# Designing a minibinder against an NADH:ubiquinone oxidoreductase subunit

The target is the NADH:ubiquinone oxidoreductase 30kDa subunit domain-containing protein from the TACK group.

Target sequence, possibly a single domain: MELSREAQMVDDLKRYFADKIIKAEIVRARRVNVEVKAGAHRDIIKFLKNRYDIRHIVTITGVDLGKDIELIYHLSPDNRQWLLNIRTKVPKDNPKIETIIDILPGAIFYEREVNDLLGVIFEGHEMPKHFILPDDWPEGEYPLRKDWKPKEGVPSARV

Starting minibinder, 73 residues: GKSFSENAAKLRLIFQTMKRIGKRLLAYTGDDEDAYDDFEKALNQNTDDEEYKEYLKKEYKEFLKEEKEERKQ

The predicted pose of the binder on its target:
């Protein structure tokens, strides 16, 4: 029986990255979810790009889970036929993670978006001003965090 | 009362953000399940108001349906 591309990829990830893979799941045809330890995401994304031609980043989703912020890197090959979701968590009280823009330059605006809305710092990515939020948005105010509350006079985010 | 106003403003920002994300995912995959999964996760983390959650889920589903129909053209 030939392994599908998804099954082969999951086997490779487990073999090459071992305990850095927290969970790997083929959700359905052409959909793979992989949870990885924080700090391992760069090497894993680089491996996927080089070995499986996963060269497109579709978007990055950030979600405040309480103690952690989850980052979901939605990756795809150029043929747009399937999606690989790399998930990792960073502590909300020290929300730092290395940038991937040197590996996948398309991530540049998605990292800025997550920084703006959730306060995740992408080390190695310089972000001079707000991207999604208005320029006069108060420093330290991250509207997608669970504990954030709108304050009088705070501008709404752009549509 | 007071929590309604604050909750609505925050959830509107989440909705706007997830619309951008959903549009990107739909454009590349042609499938709305990944967008809806991300939306549900973000929504569940930010409110316990079941009635308002169902309203927003319905609105998001309609958004994705409309985006799908536009892409057929």

Every structure and binding outcome described here is a computational prediction, not a measurement.

## Around the target's Arg31 and Thr61

Would the Q16M/T29D/D38E/Q45N variant hurt the binder's grip on the target? Yes, it is predicted to bind far more weakly than the starting design. The binder's Asp29 forms salt bridges with target Arg30 and Arg31, and its Glu38 pairs with target Arg87. However, position 38 gives up hydrogen bonds to target Thr61 and His74, while the shorter Asn45 only grazes target Val63, Leu65 and Lys146. The new charge pairs apparently cannot repay these losses, and the starting design remains the incumbent, the best so far.

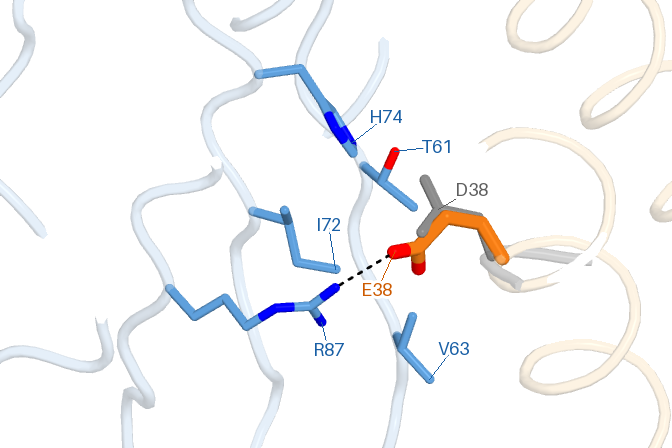
D38E, with the old side chain in gray, the new one in orange, and target residues including Thr61, His74 and Arg87 in blue. Only one of the repeated predictions is pictured each time, with dashes for its possible hydrogen bonds; some don't hold up in repeat predictions, and the text doesn't count them.

How does Y28S/T29F alter the way the binder recognises the target? Predicted recognition improves, and both swaps are kept. The binder's small Ser28 still touches target Val58 but lets go of His56 and Arg80. Next door, Phe29 spreads across target Arg30, Arg31, Arg80, Gln81 and Trp82. An aromatic ring can cover more of this surface than threonine can, which may explain the gain, although neither swap is tested alone.

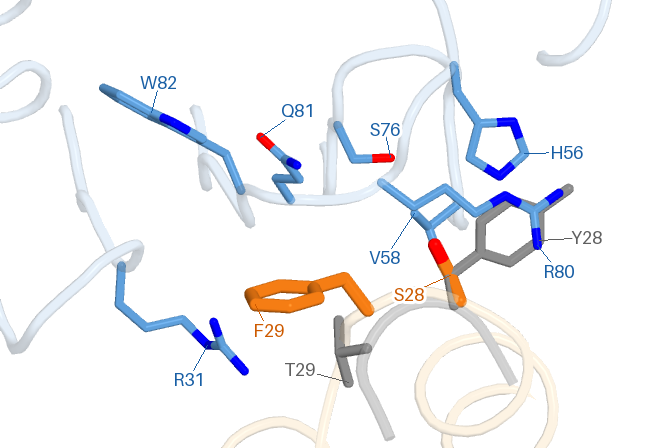
Y28S/T29F beside target Arg31, Val58, Arg80 and Trp82.

## The target's Glu70 patch and the backbone near Pro143

If we swap in K10N/K41Y, does the binder hold on any differently? Yes, it is predicted to hold on better, and this variant becomes the incumbent. The binder's Lys41 pairs with target Glu70 but sits near the like charge of Arg87. Tyr41 removes that repulsion, hydrogen-bonds to Glu70 and rests against target Val63, Ile72 and Arg87. At binder position 10, asparagine bonds to the target backbone at Pro143 and Arg145, where lysine reaches Arg145 and Lys146. Either swap could contribute.

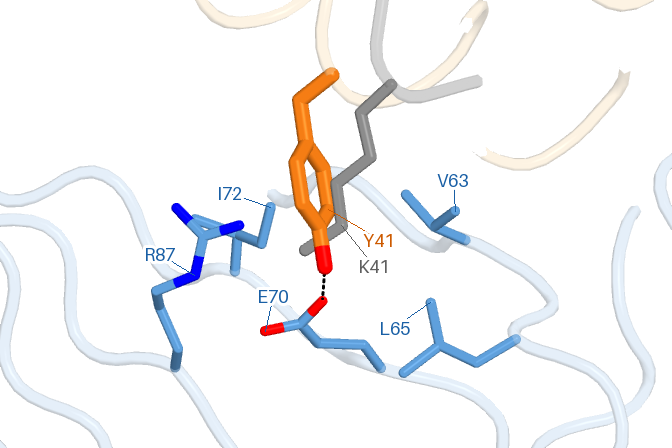
K41Y among target Val63, Glu70, Ile72 and Arg87.

With R20K/E33Q/D34K/Y41K in place, would the binder hold the target more firmly? No, far less firmly, according to the prediction. The variant cannot be placed reliably on the target, so only the old contacts offer clues. In the incumbent, Arg20 pairs with target Glu113, Glu33 with target Arg28, and Asp34 with target Arg28 and Arg31. Lysines at binder positions 34 and 41 would face those arginines and target Arg87, respectively, making repulsion a plausible cause.

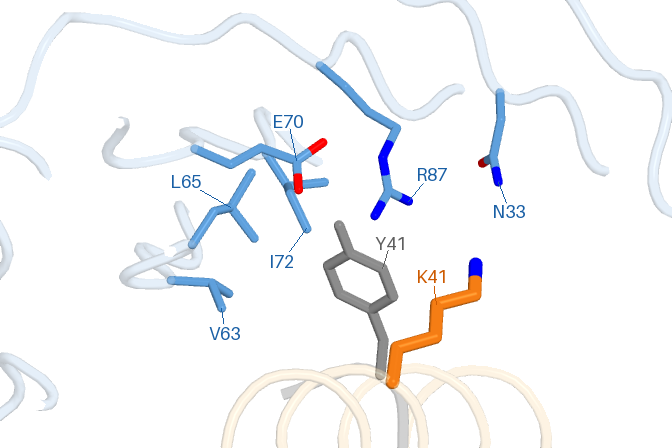
Y41K, with the variant laid onto the incumbent's pose, near target Val63, Glu70 and Arg87.

How does N10E/F29Y/E33R/D38E bind compared with the incumbent? It is predicted to bind more weakly. The binder's Glu10 loses the bonds to the target backbone, and Arg33 replaces a salt bridge to target Arg28 with a like-charge encounter. Binder Glu38 again reaches target Arg87 while abandoning Thr61. Binder Tyr29 adds a hydrogen bond to target Ser76, seemingly too little to compensate.

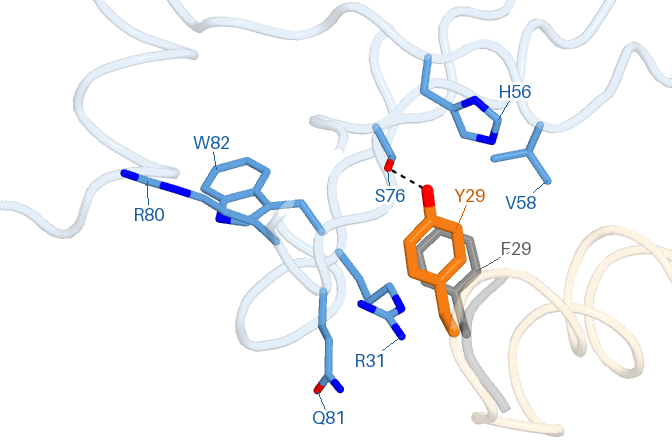
F29Y beside target Val58, Ser76 and Gln81.

How does A8P/E33Q/D38T/N46Q look for binding? Promising: predicted binding improves, and all four swaps pass into the incumbent. The binder's Gln46 hydrogen-bonds to the backbone of target Asp64, whereas the shorter asparagine hardly reaches the surface. Pro8 makes no lasting contact, but its binder neighbour Asn7 gains a bond to the backbone of target Trp148. Binder Gln33 and Thr38 stay against target Arg28 and Thr61, giving up a salt bridge and a hydrogen bond, while binder Asp31 now pairs with Arg28. The new backbone bonds may help, but no single swap can take the credit.

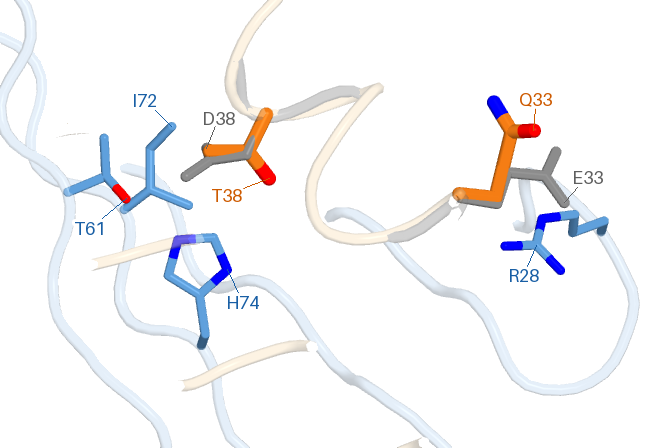
E33Q/D38T with target Arg28, Thr61, Ile72 and His74.

Would N10S/Y41E hurt the binder's grip? Yes, it is expected to weaken binding. The binder's Ser10 only brushes target Pro143 and Arg145, probably being too short for asparagine's hydrogen bonds. Binder Glu41 loses the ring's packing and mirrors the earlier lysine's conflict, attracting target Arg87 while sitting near the like charge of Glu70. With opposite charges so close together, this patch seems to suit a neutral ring.

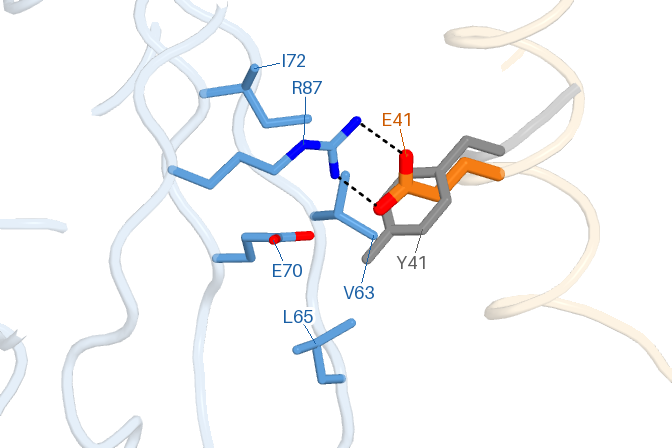
Y41E near target Glu70, Ile72 and Arg87.

## The target's Glu113 and the arginines at 28, 31 and 80

How does R20V/D34Q alter recognition of the target? Predicted recognition worsens. The binder's Val20 has neither the charge to pair with target Glu113 nor arginine's reach toward Ile132. Binder Gln34 still lies against target Arg31 and Leu83, but the neutral amide cannot keep aspartate's salt bridges to Arg28 and Arg31. Lost charge pairing at either site could account for the decline.

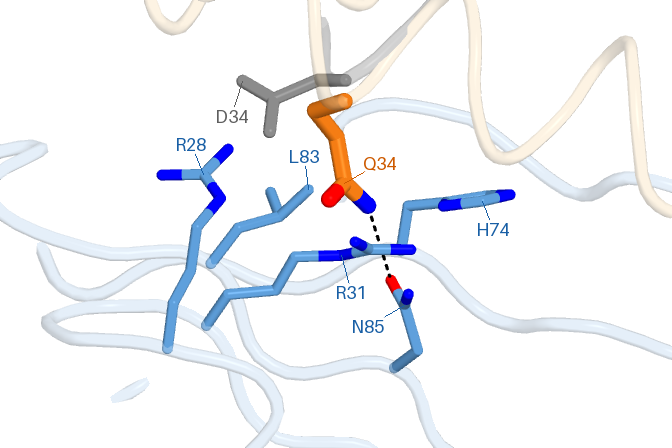
D34Q beside target Arg28, Arg31 and Leu83.

If we swap in S28F/Y41P, does the binder's hold change? Yes, its predicted hold is far weaker. The binder's Phe28 extends beyond target Val58 to Ser76, Arg80 and Leu83, but Pro41 loses all of tyrosine's steady contacts. The whole binder shifts, and its bonds to the target backbone at Arg145 and Trp148 disappear. Proline inside helix 3 is the likelier culprit, since it lacks the backbone hydrogen that a helix uses for bonding.

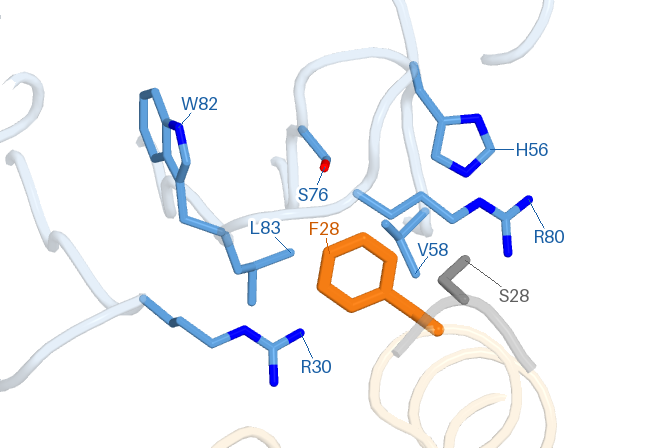
S28F among target Val58, Ser76, Arg80 and Leu83.

Would a binder carrying R20E/D34T hold on more firmly? No, the prediction is that it holds less firmly. The binder's Glu20 now shares the charge of target Glu113 and finds no stable partner. Binder Thr34 hydrogen-bonds to target Arg28 and touches Leu83, but the salt bridges are gone. Positions 20 and 34 again change together, so their separate importance remains unknown.

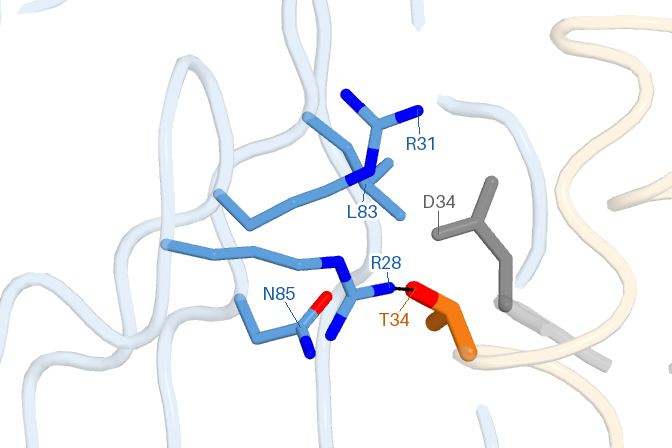
D34T near target Arg28, Arg31 and Leu83.

## Packing along the binder's helices 2 and 3

How does I14V/T17K/F29I/Q45R compare with the incumbent? It is predicted to bind about as well. The binder's Lys17 adds a salt bridge to target Glu113, while Val14 nearly loses touch with target Leu144. Binder Ile29 keeps target Val58, Arg80 and Leu83 but not Ser76 or Trp82, and Arg45 reproduces glutamine's contacts. Gains and losses may cancel, and the incumbent stays.

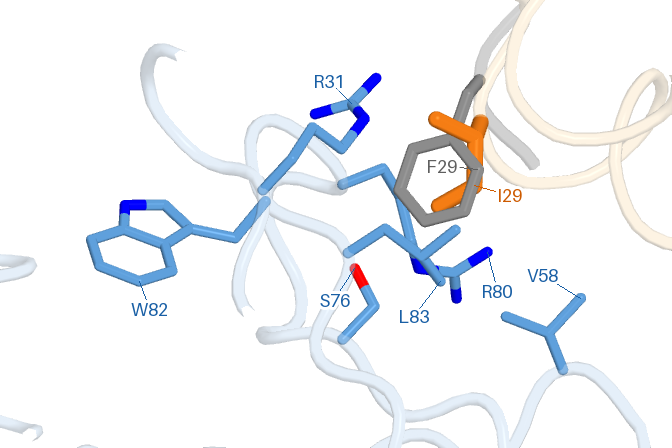
F29I beside target Val58, Arg80, Trp82 and Leu83.

How does R12V/A42I look for binding? Unremarkable: predicted binding is about the same, and neither swap is kept. The binder's Arg12 only skims target Val159, so valine has little to lose there. Binder Ile42 settles against target Thr61 and Val63, but binder Met18 leaves Thr61 and binder Asp31 loses its salt bridge to target Arg31. The added bulk appears to exchange contacts without a net benefit.

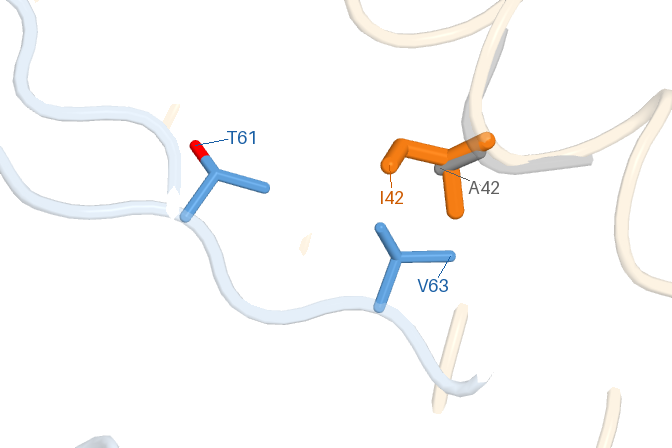
A42I next to target Thr61 and Val63.

Would Q33Y/T38G loosen the binder's grip? Yes, computed binding weakens. The binder's Tyr33 leans on target Arg28 as glutamine does, but Gly38 has no side chain to meet target Thr61, and binder Tyr41 loses contact with target Ile72. Glycine also tends to destabilise helices, so position 38 is the more likely source of the loss.

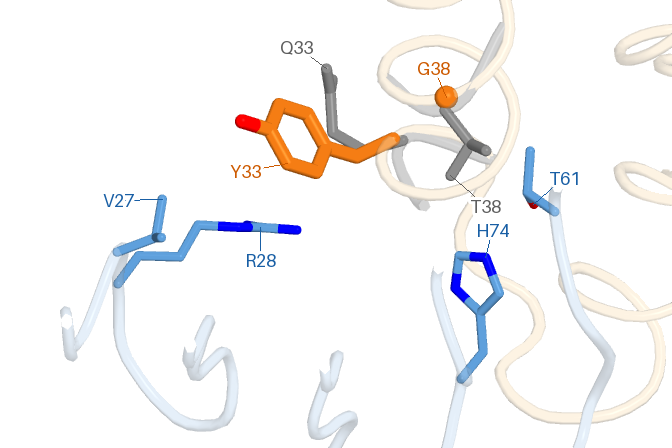
Q33Y/T38G with target Arg28, Thr61 and His74.

What does L13I/Q16E/F29L/Q45N do to recognition? It is predicted to be essentially unchanged, so the incumbent stands. The binder's Ile13 keeps target Pro143 and Trp148 while losing Val159, and position 16 has no lasting contact either way. Binder Leu29 retains only target Arg80 and Leu83, and Asn45 preserves glutamine's contacts. Along with the isoleucine variant, this suggests that position 29 can manage with a nonaromatic hydrophobic side chain.

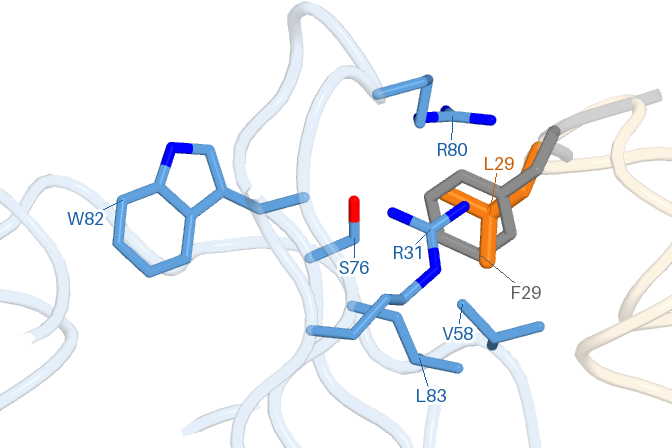
F29L near target Val58, Arg80 and Leu83.

If we swap in I14K/M18K, does the binder hold on any differently? Not really: the modelled grip is much as before, and the swaps are left behind. The binder's Lys14 still lies against target Leu144, presumably using its hydrocarbon stem as isoleucine uses its branches. Binder Lys18 gives up methionine's contact with target Thr61, which therefore looks dispensable.

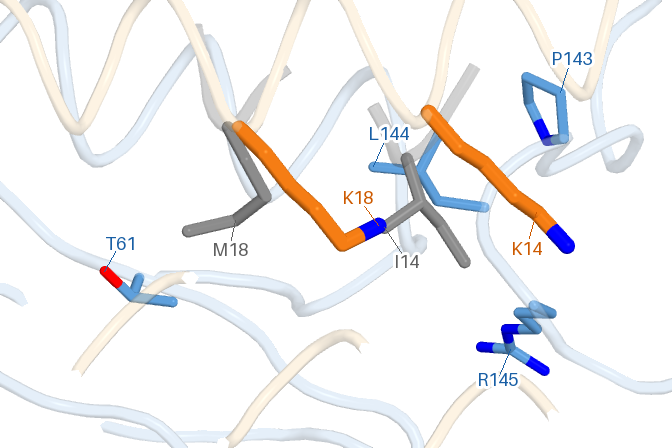
I14K/M18K with target Thr61 and Leu144.

With N10M/I21M instead, would the hold be firmer? No, it is predicted to be less firm. The binder's Met10 still touches target Trp148 but has no side-chain amide to bond with the backbone of Pro143 and Arg145. Binder Met21 keeps target Thr59 and loses Thr61. Every replacement of Asn10 comes with a decline, which points to its hydrogen bonding, although other swaps always accompany it.

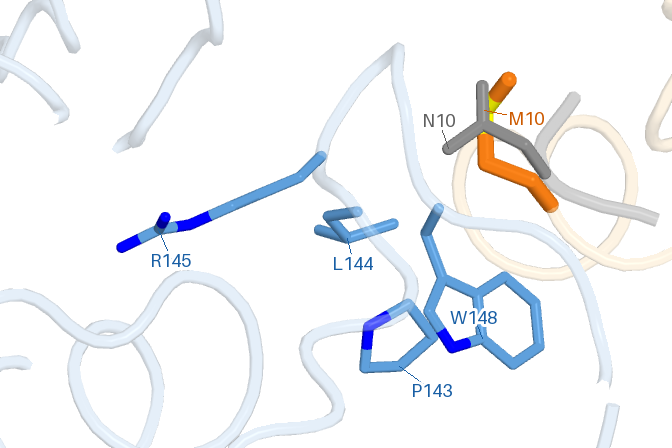
N10M beside target Pro143, Arg145 and Trp148.

How does A9M/S28Y bind relative to the incumbent? In the prediction it binds much as the incumbent does, and it is not adopted. The binder's Met9 touches target Trp148 and Pro150, just as alanine does. Binder Tyr28 adds contacts with target His56, Ser76 and Arg80 and a hydrogen bond to the backbone of Pro77, while binder Asp31 loses its pairing with target Arg31. The contacts do not clearly explain the tie. Restoring tyrosine at no evident cost does suggest that Phe29 drives the earlier Y28S/T29F gain.

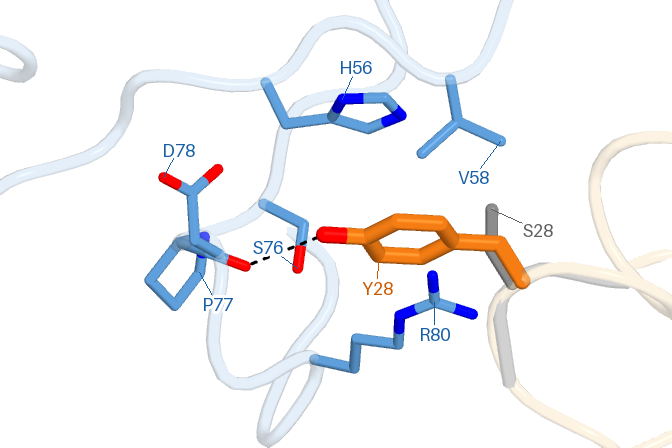
S28Y among target His56, Val58, Pro77 and Arg80.

## The interface as a whole

The best design carries A8P/K10N/Y28S/T29F/E33Q/D38T/K41Y/N46Q. It is predicted to bind far better than the starting design, with a confidently modelled interface.

Its sequence: GKSFSENPANLRLIFQTMKRIGKRLLASFGDDQDAYDTFEYALNQQTDDEEYKEYLKKEYKEFLKEEKEERKQ

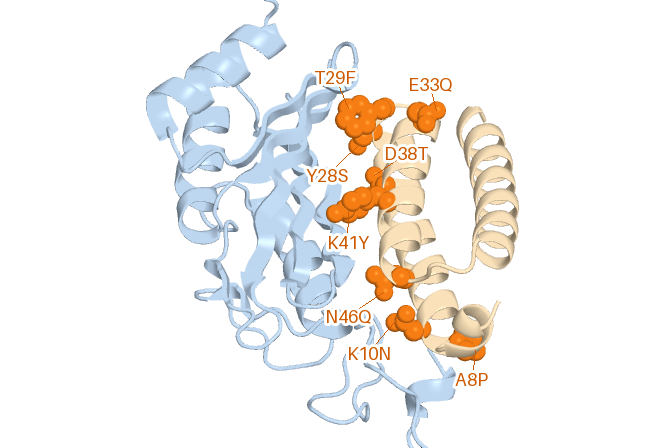
The whole final complex, with the target in pale blue, the binder in pale orange and the side chains that differ from the start as orange spheres.

What does this target want from a binder? Swaps always come in groups here, so the preferences at single positions are inferences. Along binder helix 2, the predictions favor asparagine at 10 to bond with the target backbone, arginine at 20 to pair with target Glu113, and a sizeable hydrophobic residue at 29 against target Arg80 and Leu83. The binder's Leu13, Ile21 and Leu25 supply nonpolar packing, and its Arg24 also pairs with Glu113, though positions 24 and 25 are never varied.

Along helix 3, the predictions favor aspartate at 34 facing target Arg28 and Arg31, supported by Asp31 in the binder's preceding loop. They also favor a compact side chain such as threonine at 38 against target Thr61, tyrosine at 41 beside target Val63, Glu70 and Ile72, and glutamine at 46 to reach the backbone of target Asp64. Binder positions 9, 12, 14, 18 and 42 appear more forgiving.

The predictions argue against replacing the binder's Asn10, removing or reversing its charges at 20 and 34, putting glutamate or glycine at 38, and placing a proline or a charge of either sign at 41.